Student: The target is a bacterial DUF3870 domain-containing protein: MATKRKNPLGGGKMKPAKDVIYVVGHARLPSETTAKQVYEILSLGLALDRETKRILEVSCTTLPPYGNEFIRELLLGKKIDEDFKTIGEEIRSHYICRTRNALLAALEDLLKRLREHEKRT

The starting binder is a nanobody: QVQLQESGGGLVQAGGSLRLSCAASGNISSSNTMGWYRQAPGKEREFVAAITSYGKTFYADSVKGRFTISRDNAKNTVYLQMNSLKPEDTAVYYCASFRVFYWGQGTQVTVSS

A model of the two together, with the target as the first chain:
Amino acid sequence: MATKRKNPLGGGKMKPAKDVIYVVGHARLPSETTAKQVYEILSLGLALDRETKRILEVSCTTLPPYGNEFIRELLLGKKIDEDFKTIGEEIRSHYICRTRNALLAALEDLLKRLREHEKRT
Amino acid sequence: QVQLQESGGGLVQAGGSLRLSCAASGNISSSNTMGWYRQAPGKEREFVAAITSYGKTFYADSVKGRFTISRDNAKNTVYLQMNSLKPEDTAVYYCASFRVFYWGQGTQVTVSS
């Protein structure tokens, strides 16, 4: 029984920018084509607690099989700004893949976008 | 498609304990990170605790050492054991699924001094 509860929306979809924000960082990967220089984009998305910047969810494109779950487990629970150095160290030590440098670059891009967002709010 | 049902809220004396439950149904799998937020009257909703699919837990500083989050994947249910409750823990507690970005409807916890 849901008596006396103020429920402006009830249960349902989270509203960005109130409690949780979603930030995406990008980096280029060179394609292996010989005809012309073409690149893929690695996109790293993080759902962050707005107040603490704690990582609540992770998604990433262009990772090898099972790589998303592995990177997710390295990152979940860490604070993207306070733990940035630790996140980088964990990836360098435990993620041995040609996408590693792009992932690190996407993390840097993501933090830059987050800091730009914070200046406007 | 997604339903999150909280239970276990109520009135409790300071120093007491409560256990909240959140049963998940629909398109929620055991791979989701699940957790709890809370909102006290007149305040913004704040993070409390979360648990990953593999059992990694993390907590807001204000509840560390007093609250324990756990999950039972067979029942698709997440629990929040709240010990040593304080009046400042009084809030509506919302279960959340962060992979599909859903809230439950909330359960009231009231801690009397």
């Amino acid at each position: 029984m849901a008596t006396k509860r103020k429920n402006p929306l009830g249960g349902g979809k989270m509203k960005p920018a109130k409690d949780v924000i979603y930030v995406v960082g990008h980096a280029r990967l060179p394609s292996e084509t010989t005809a012309k220089q073409v690149y893929e984009i690695l996109s790293l998305g993080l759902a962050l607690d707005r107040e603490t910047k704690r990582i609540l969810e992770v998604s990433c494109t262009t990772l090898p099989p099972y790589g998303n779950e592995f990177i997710r487990e390295l990152l979940l629970g860490k604070k993207i700004d306070e733990d940035f150095k630790t996140i980088g160290e964990e990836i360098r030590s435990h993620y041995i893949c040609r996408t590693r440098n792009a992932l690190l670059a996407a993390l840097e891009d993501l933090l830059k976008r987050l800091r730009e967002h914070e200046k406007r709010t | 498609q997604v339903q999150l049902q909280e239970s276990g809220g109520g009135l409790v004396q300071a120093g007491g304990s409560l256990r909240l439950s959140c049963a998940a149904s629909g398109n929620i799998s055991s791979s989701n990170t699940m957790g709890w937020y809370r909102q006290a009257p007149g305040k913004e909703r704040e993070f409390v605790a979360a648990i990953t699919s593999y059992g990694k837990t993390f907590y807001a500083d204000s509840v560390k050492g007093r609250f324990t989050i756990s999950r039972d994947n067979a029942k698709n249910t997440v629990y929040l054991q709240m010990n040593s409750l304080k009046p400042e823990d009084t809030a509506v507690y919302y279960c959340a699924s962060f992979r599909v970005f859903y809230w439950g409807q909330g359960t009231q916890v009231t801690v009397s001094s």

How does it sit?

Tutor: All structures and binding effects here are computed estimates, untested by experiment. Numbering runs sequentially along each chain.

The binder's CDR3 packs Phe98 against target Met14 and Leu56. CDR1 hydrogen-bonds to target Glu57 and Arg72, while CDR2 lies against Arg54, Leu56, Glu73, Leu76 and Gly77. The framework also takes part, with Tyr37 bonding to target Asp49 and Trp103 resting on Met14 and Asp19. Each variant is compared with the parent sequence, meaning the best design so far.

Student: What happens with serine 53 to glycine, phenylalanine 58 to tyrosine and phenylalanine 98 to asparagine together?

Tutor: The combination is predicted to be very damaging, and no reliable pose emerges. Both phenylalanines pack against target Leu56 in the parent sequence, but this variant cannot single out one swap.

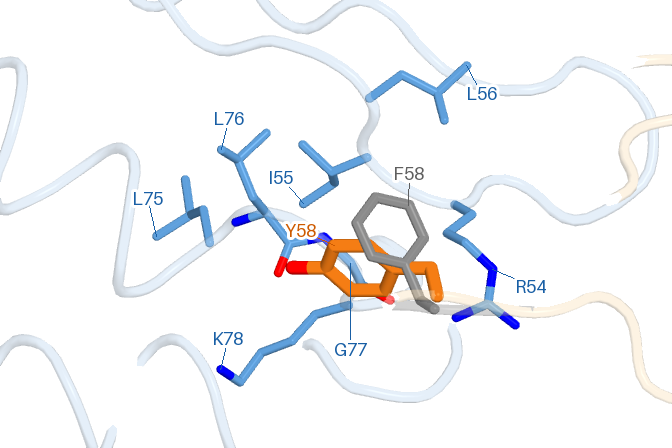
Phenylalanine 58 (gray) to tyrosine (orange), overlaid on the earlier pose near target Arg54, Leu56 and Gly77 (blue). Only one of the repeated predictions is pictured each time, with dashes for its possible hydrogen bonds; some don't hold up in repeat predictions, and the text doesn't count them.

Student: And phenylalanine 98 to glutamine alone?

Tutor: Predicted binding is much weaker, again without a dependable pose. A polar amide probably cannot replace the ring against the target's hydrophobic Met14 and Leu56.

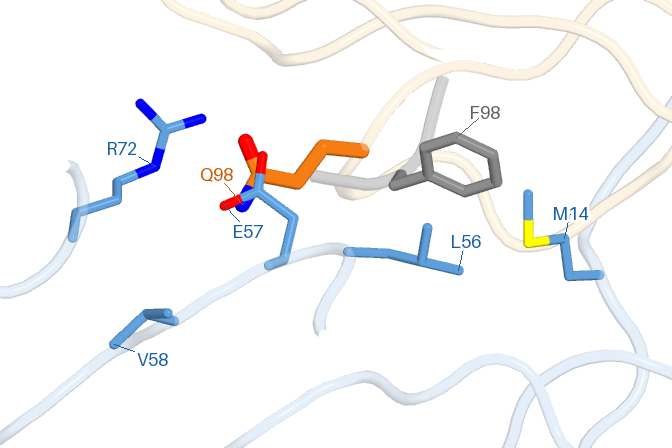
Phenylalanine 98 to glutamine, overlaid on the earlier pose near target Met14 and Leu56.

Student: What about phenylalanine 98 to valine?

Tutor: That is expected to reduce affinity greatly, and the binder's placement is uncertain. Valine is hydrophobic but short, so this patch seems to need the ring's size or shape too.

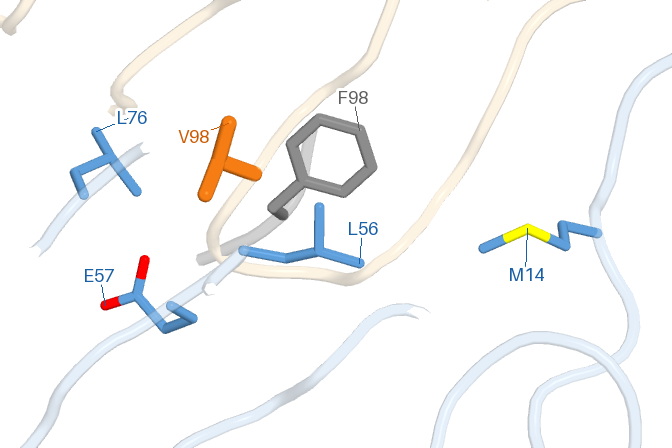
Phenylalanine 98 to valine, with target Met14 and Leu56.

Student: How does tyrosine 102 to phenylalanine fare?

Tutor: It is predicted to be tolerated, without gain, and is not kept. The pose shifts, the ring moves from target Gly12 to Arg5, and binder Tyr59 loses its backbone hydrogen bond to target Arg54.

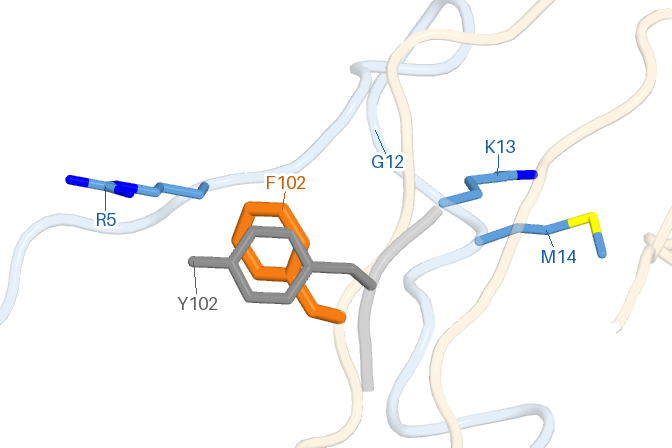
Tyrosine 102 to phenylalanine, with target Arg5 and Gly12.

Student: And phenylalanine 58 to threonine?

Tutor: The modelled interaction gets much stronger, and this becomes the parent sequence. The ring's packing on target Arg54 and Leu56 gives way to a hydrogen bond with Arg54 and contact with Leu76, while the Gly77 contact remains.

The smaller side chain may let the binder settle differently. Its Thr33 and Tyr37 now reach target Leu56, and its Thr52 bonds to Glu73, although some links go, including binder Glu44's salt bridge to target Arg50.

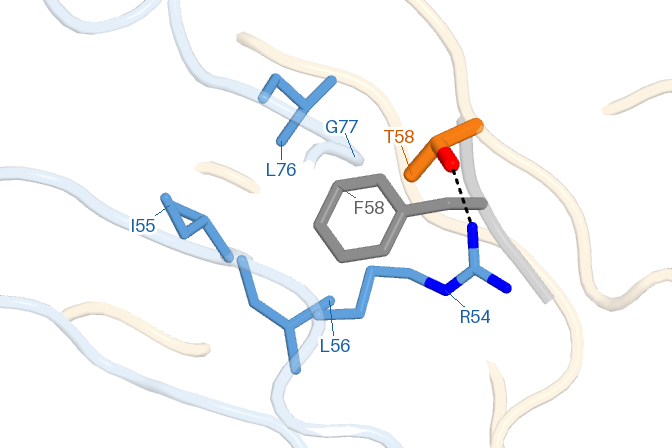
Phenylalanine 58 to threonine, with target Arg54, Leu56, Leu76 and Gly77.

Student: What does tyrosine 54 to leucine do?

Tutor: It is expected to enhance affinity and is carried forward. Tyrosine lies against target Glu69 and Glu73, whereas leucine touches only Glu73. A compact, uncharged side chain may fit this acidic helix more easily.

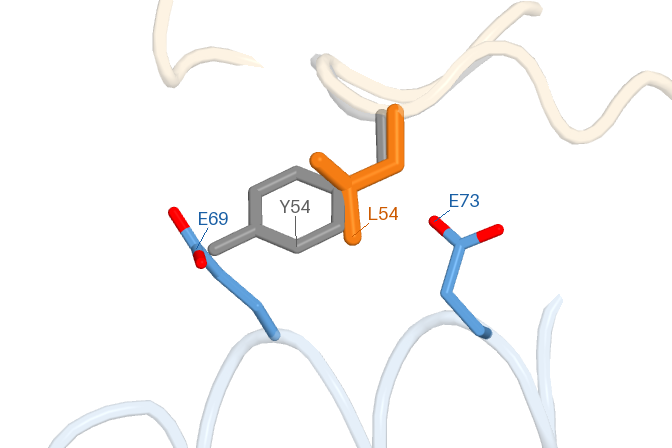
Tyrosine 54 to leucine, with the old binder overlaid on the new pose near target Glu69 and Glu73.

Student: What about serine 53 to glutamine, valine 100 to aspartate and phenylalanine 101 to lysine?

Tutor: Together they are predicted to be advantageous, and all enter the parent sequence. Neither Gln53 nor Asp100 holds a lasting target contact. Position 101 switches its backbone hydrogen bond from target Ala17 to Met14, and trades packing on Val20 and Ala47 for Met14, keeping Tyr22. In the shifted pose, binder Phe98 gains target Met14 and binder Ser31 bonds to Arg72. No single swap can take the credit.

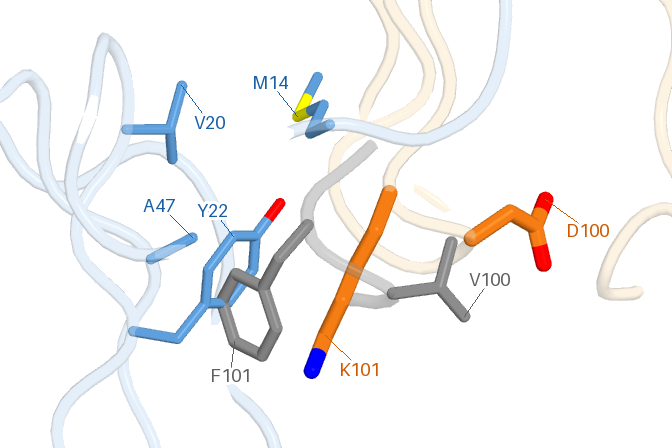
Phenylalanine 101 to lysine and valine 100 to aspartate, with target Met14, Val20, Tyr22 and Ala47.

Student: And serine 97 to asparagine?

Tutor: Predicted binding is about the same, so serine stays. Either residue only grazes target Met14.

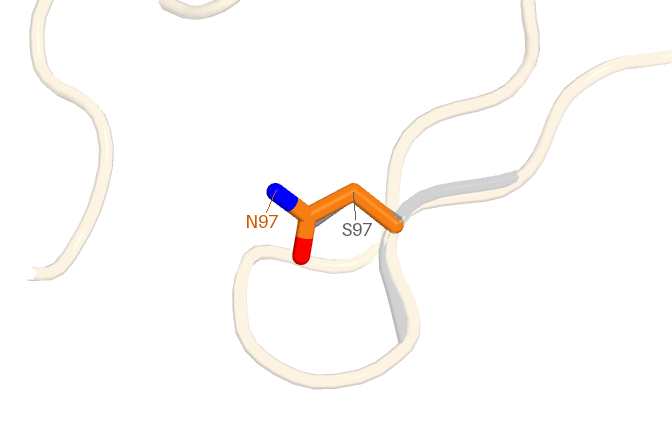
Serine 97 to asparagine, with no target residue close enough to draw.

Student: How about serine 97 to arginine?

Tutor: The modelled interaction gets weaker. Arginine finds no stable partner on the target, and the pose shifts, separating binder Phe98 from target Met14 and binder Tyr94 from Gly10. Its bulk may disturb the neighbouring packing, despite new contacts with target Val20.

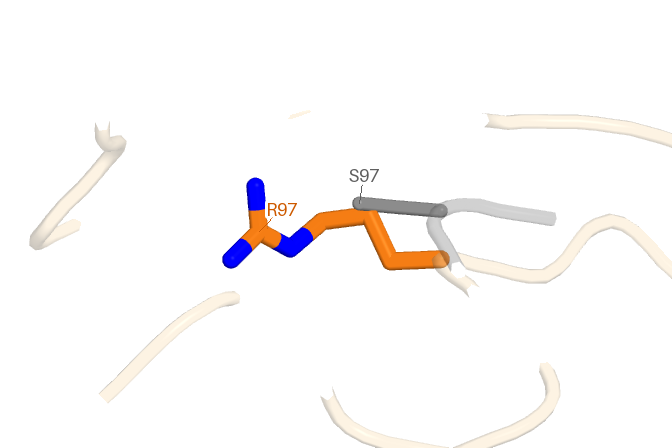
Serine 97 to arginine, with no target residue close enough to draw.

Student: What happens with threonine 58 to phenylalanine?

Tutor: This reversal is expected to reduce affinity. The ring regains target Leu56 but cannot make threonine's hydrogen bond to Arg54. The bonds from binder Ser31 to target Arg72 and binder Thr52 to Glu73 also disappear.

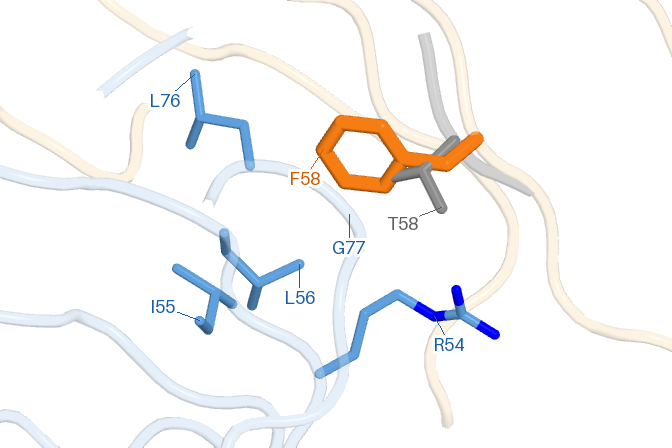
Threonine 58 to phenylalanine, with target Arg54, Leu56, Leu76 and Gly77.

Student: And tyrosine 59 to valine?

Tutor: The swap is predicted to be neutral and is not adopted. Valine only brushes target Arg54 and the backbone hydrogen bond there is lost, suggesting that bond contributes little.

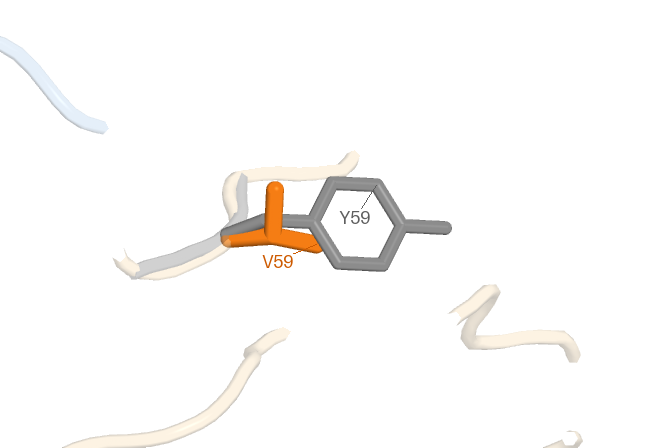
Tyrosine 59 to valine, with no target residue close enough to draw.

Student: What does leucine 54 to glutamate do?

Tutor: Predicted binding is weaker. Glutamate leaves target Glu73 and forms a salt bridge with Arg72, but sits close to the negative Glu69. That repulsion, along with binder Thr52 losing its hold on the helix, may outweigh the new bridge.

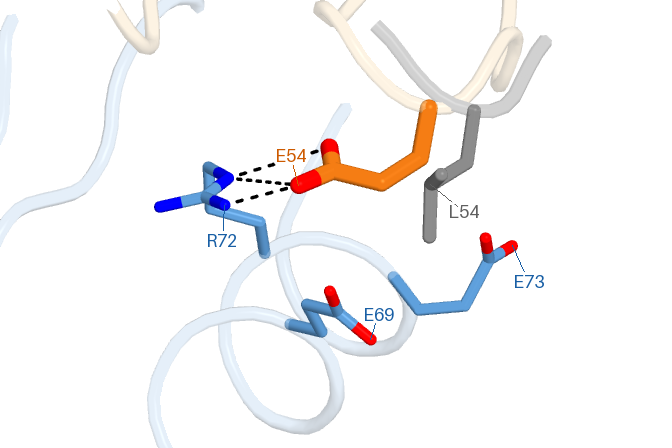
Leucine 54 to glutamate, with target Glu69, Arg72 and Glu73.

Student: How does arginine 99 to serine fare?

Tutor: The modelled interaction hardly changes, so arginine stays. It packs against target Glu57 and bonds to Ser59, while serine bonds directly to Glu57, apparently an even trade.

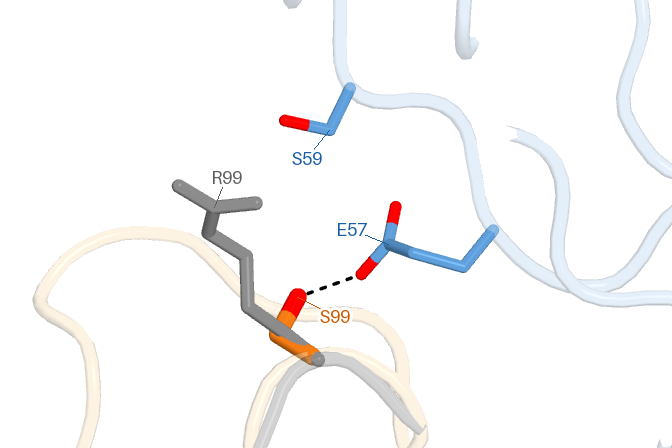
Arginine 99 to serine, with target Glu57 and Ser59.

Student: And threonine 58 to tyrosine?

Tutor: That is predicted to be very damaging. Tyrosine bonds to the backbone of target Leu76 instead of to Arg54, and binder Thr52 loses contact with target Arg72 and Glu73. A large ring here seems to hinder CDR2's seating, though the contacts do not clearly explain why tyrosine costs more than phenylalanine.

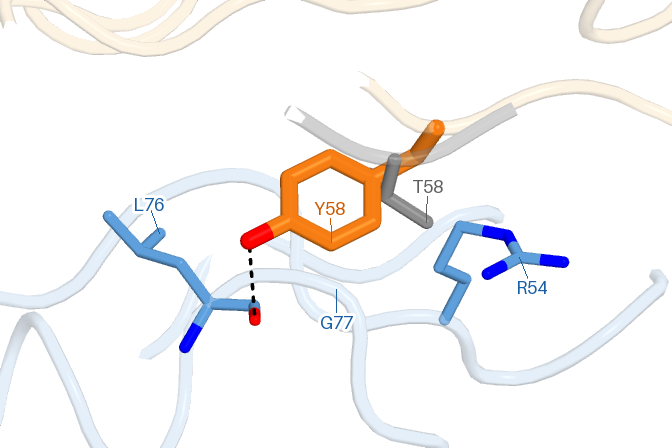
Threonine 58 to tyrosine, with target Arg54, Leu76 and Gly77.

Student: What about threonine 52 to asparagine?

Tutor: Expected affinity is essentially unchanged, and threonine remains. Asparagine still touches target Leu76 and replaces the hydrogen bond to Glu73 with one to Arg72's backbone. The Glu73 bond itself therefore seems replaceable.

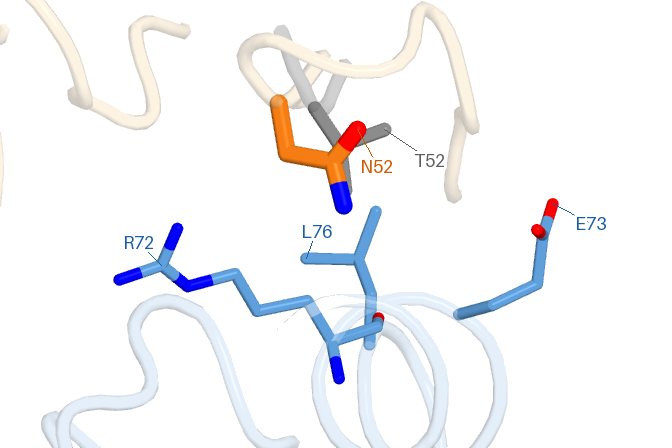
Threonine 52 to asparagine, with target Arg72, Glu73 and Leu76.

Student: And threonine 33 to asparagine?

Tutor: It is predicted to be tolerated, but brings no gain and is not kept. Both residues hydrogen-bond to target Glu57 and the backbone of Leu56, which probably explains the tie, although packing moves from Leu56 to Glu57 and Arg72.

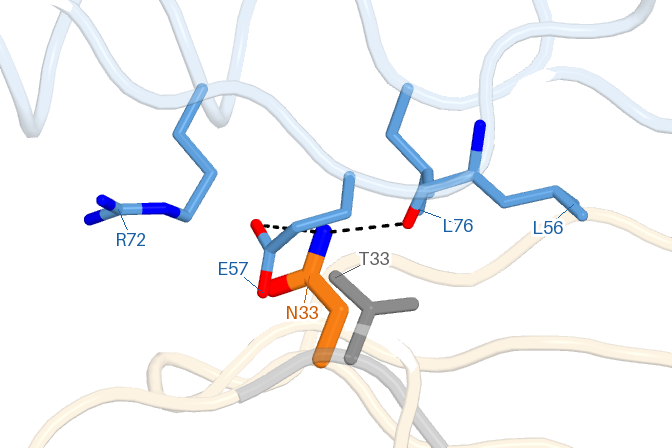
Threonine 33 to asparagine, with target Leu56, Glu57 and Arg72.

Student: What does arginine 99 to tyrosine do?

Tutor: Predicted binding stays about level, and the parent sequence stands. Tyrosine keeps the packing against target Glu57 but drops the bond to Ser59. As with serine, positive charge appears unnecessary here.

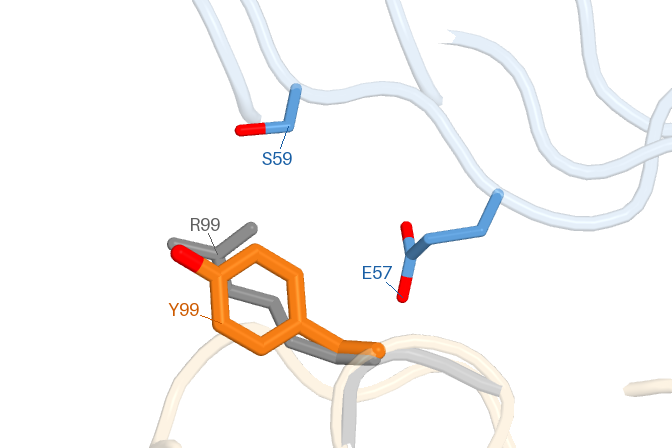
Arginine 99 to tyrosine, with target Glu57 and Ser59.

Student: Which design is best overall?

Tutor: It combines serine 53 to glutamine, tyrosine 54 to leucine, phenylalanine 58 to threonine, valine 100 to aspartate and phenylalanine 101 to lysine. Its predicted binding is much stronger than the starting design's, and its interface is modelled with confidence.

Its sequence is: QVQLQESGGGLVQAGGSLRLSCAASGNISSSNTMGWYRQAPGKEREFVAAITQLGKTTYADSVKGRFTISRDNAKNTVYLQMNSLKPEDTAVYYCASFRDKYWGQGTQVTVSS

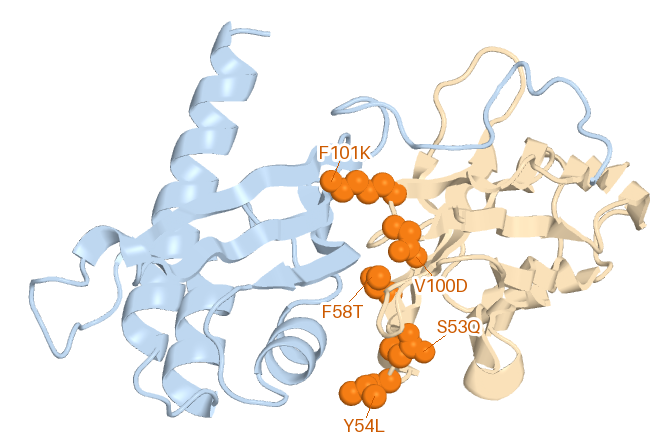
The whole final complex, with the target pale blue, the binder pale orange and side chains that differ from the start as orange spheres.

Student: So what does this target want from a binder?

Tutor: The predictions favor a large hydrophobic ring at binder position 98, against target Met14, Val20 and Leu56. At 58 they favor a small hydrogen-bonding side chain, threonine, facing target Arg54, and at 54 a compact, uncharged leucine beside target Glu73. Binder Gln53, Asp100 and Lys101 are supported only as a group.

Binder positions 33 and 52 make polar contacts with either threonine or asparagine, and 59, 99 and 102 accept the swaps tried. Framework Tyr37, Arg45, Phe47 and Trp103 also line the interface, though no variant tests them. The predictions argue against glutamine or valine at 98, aromatic rings at 58, a negative charge at 54 and a bulky arginine at 97.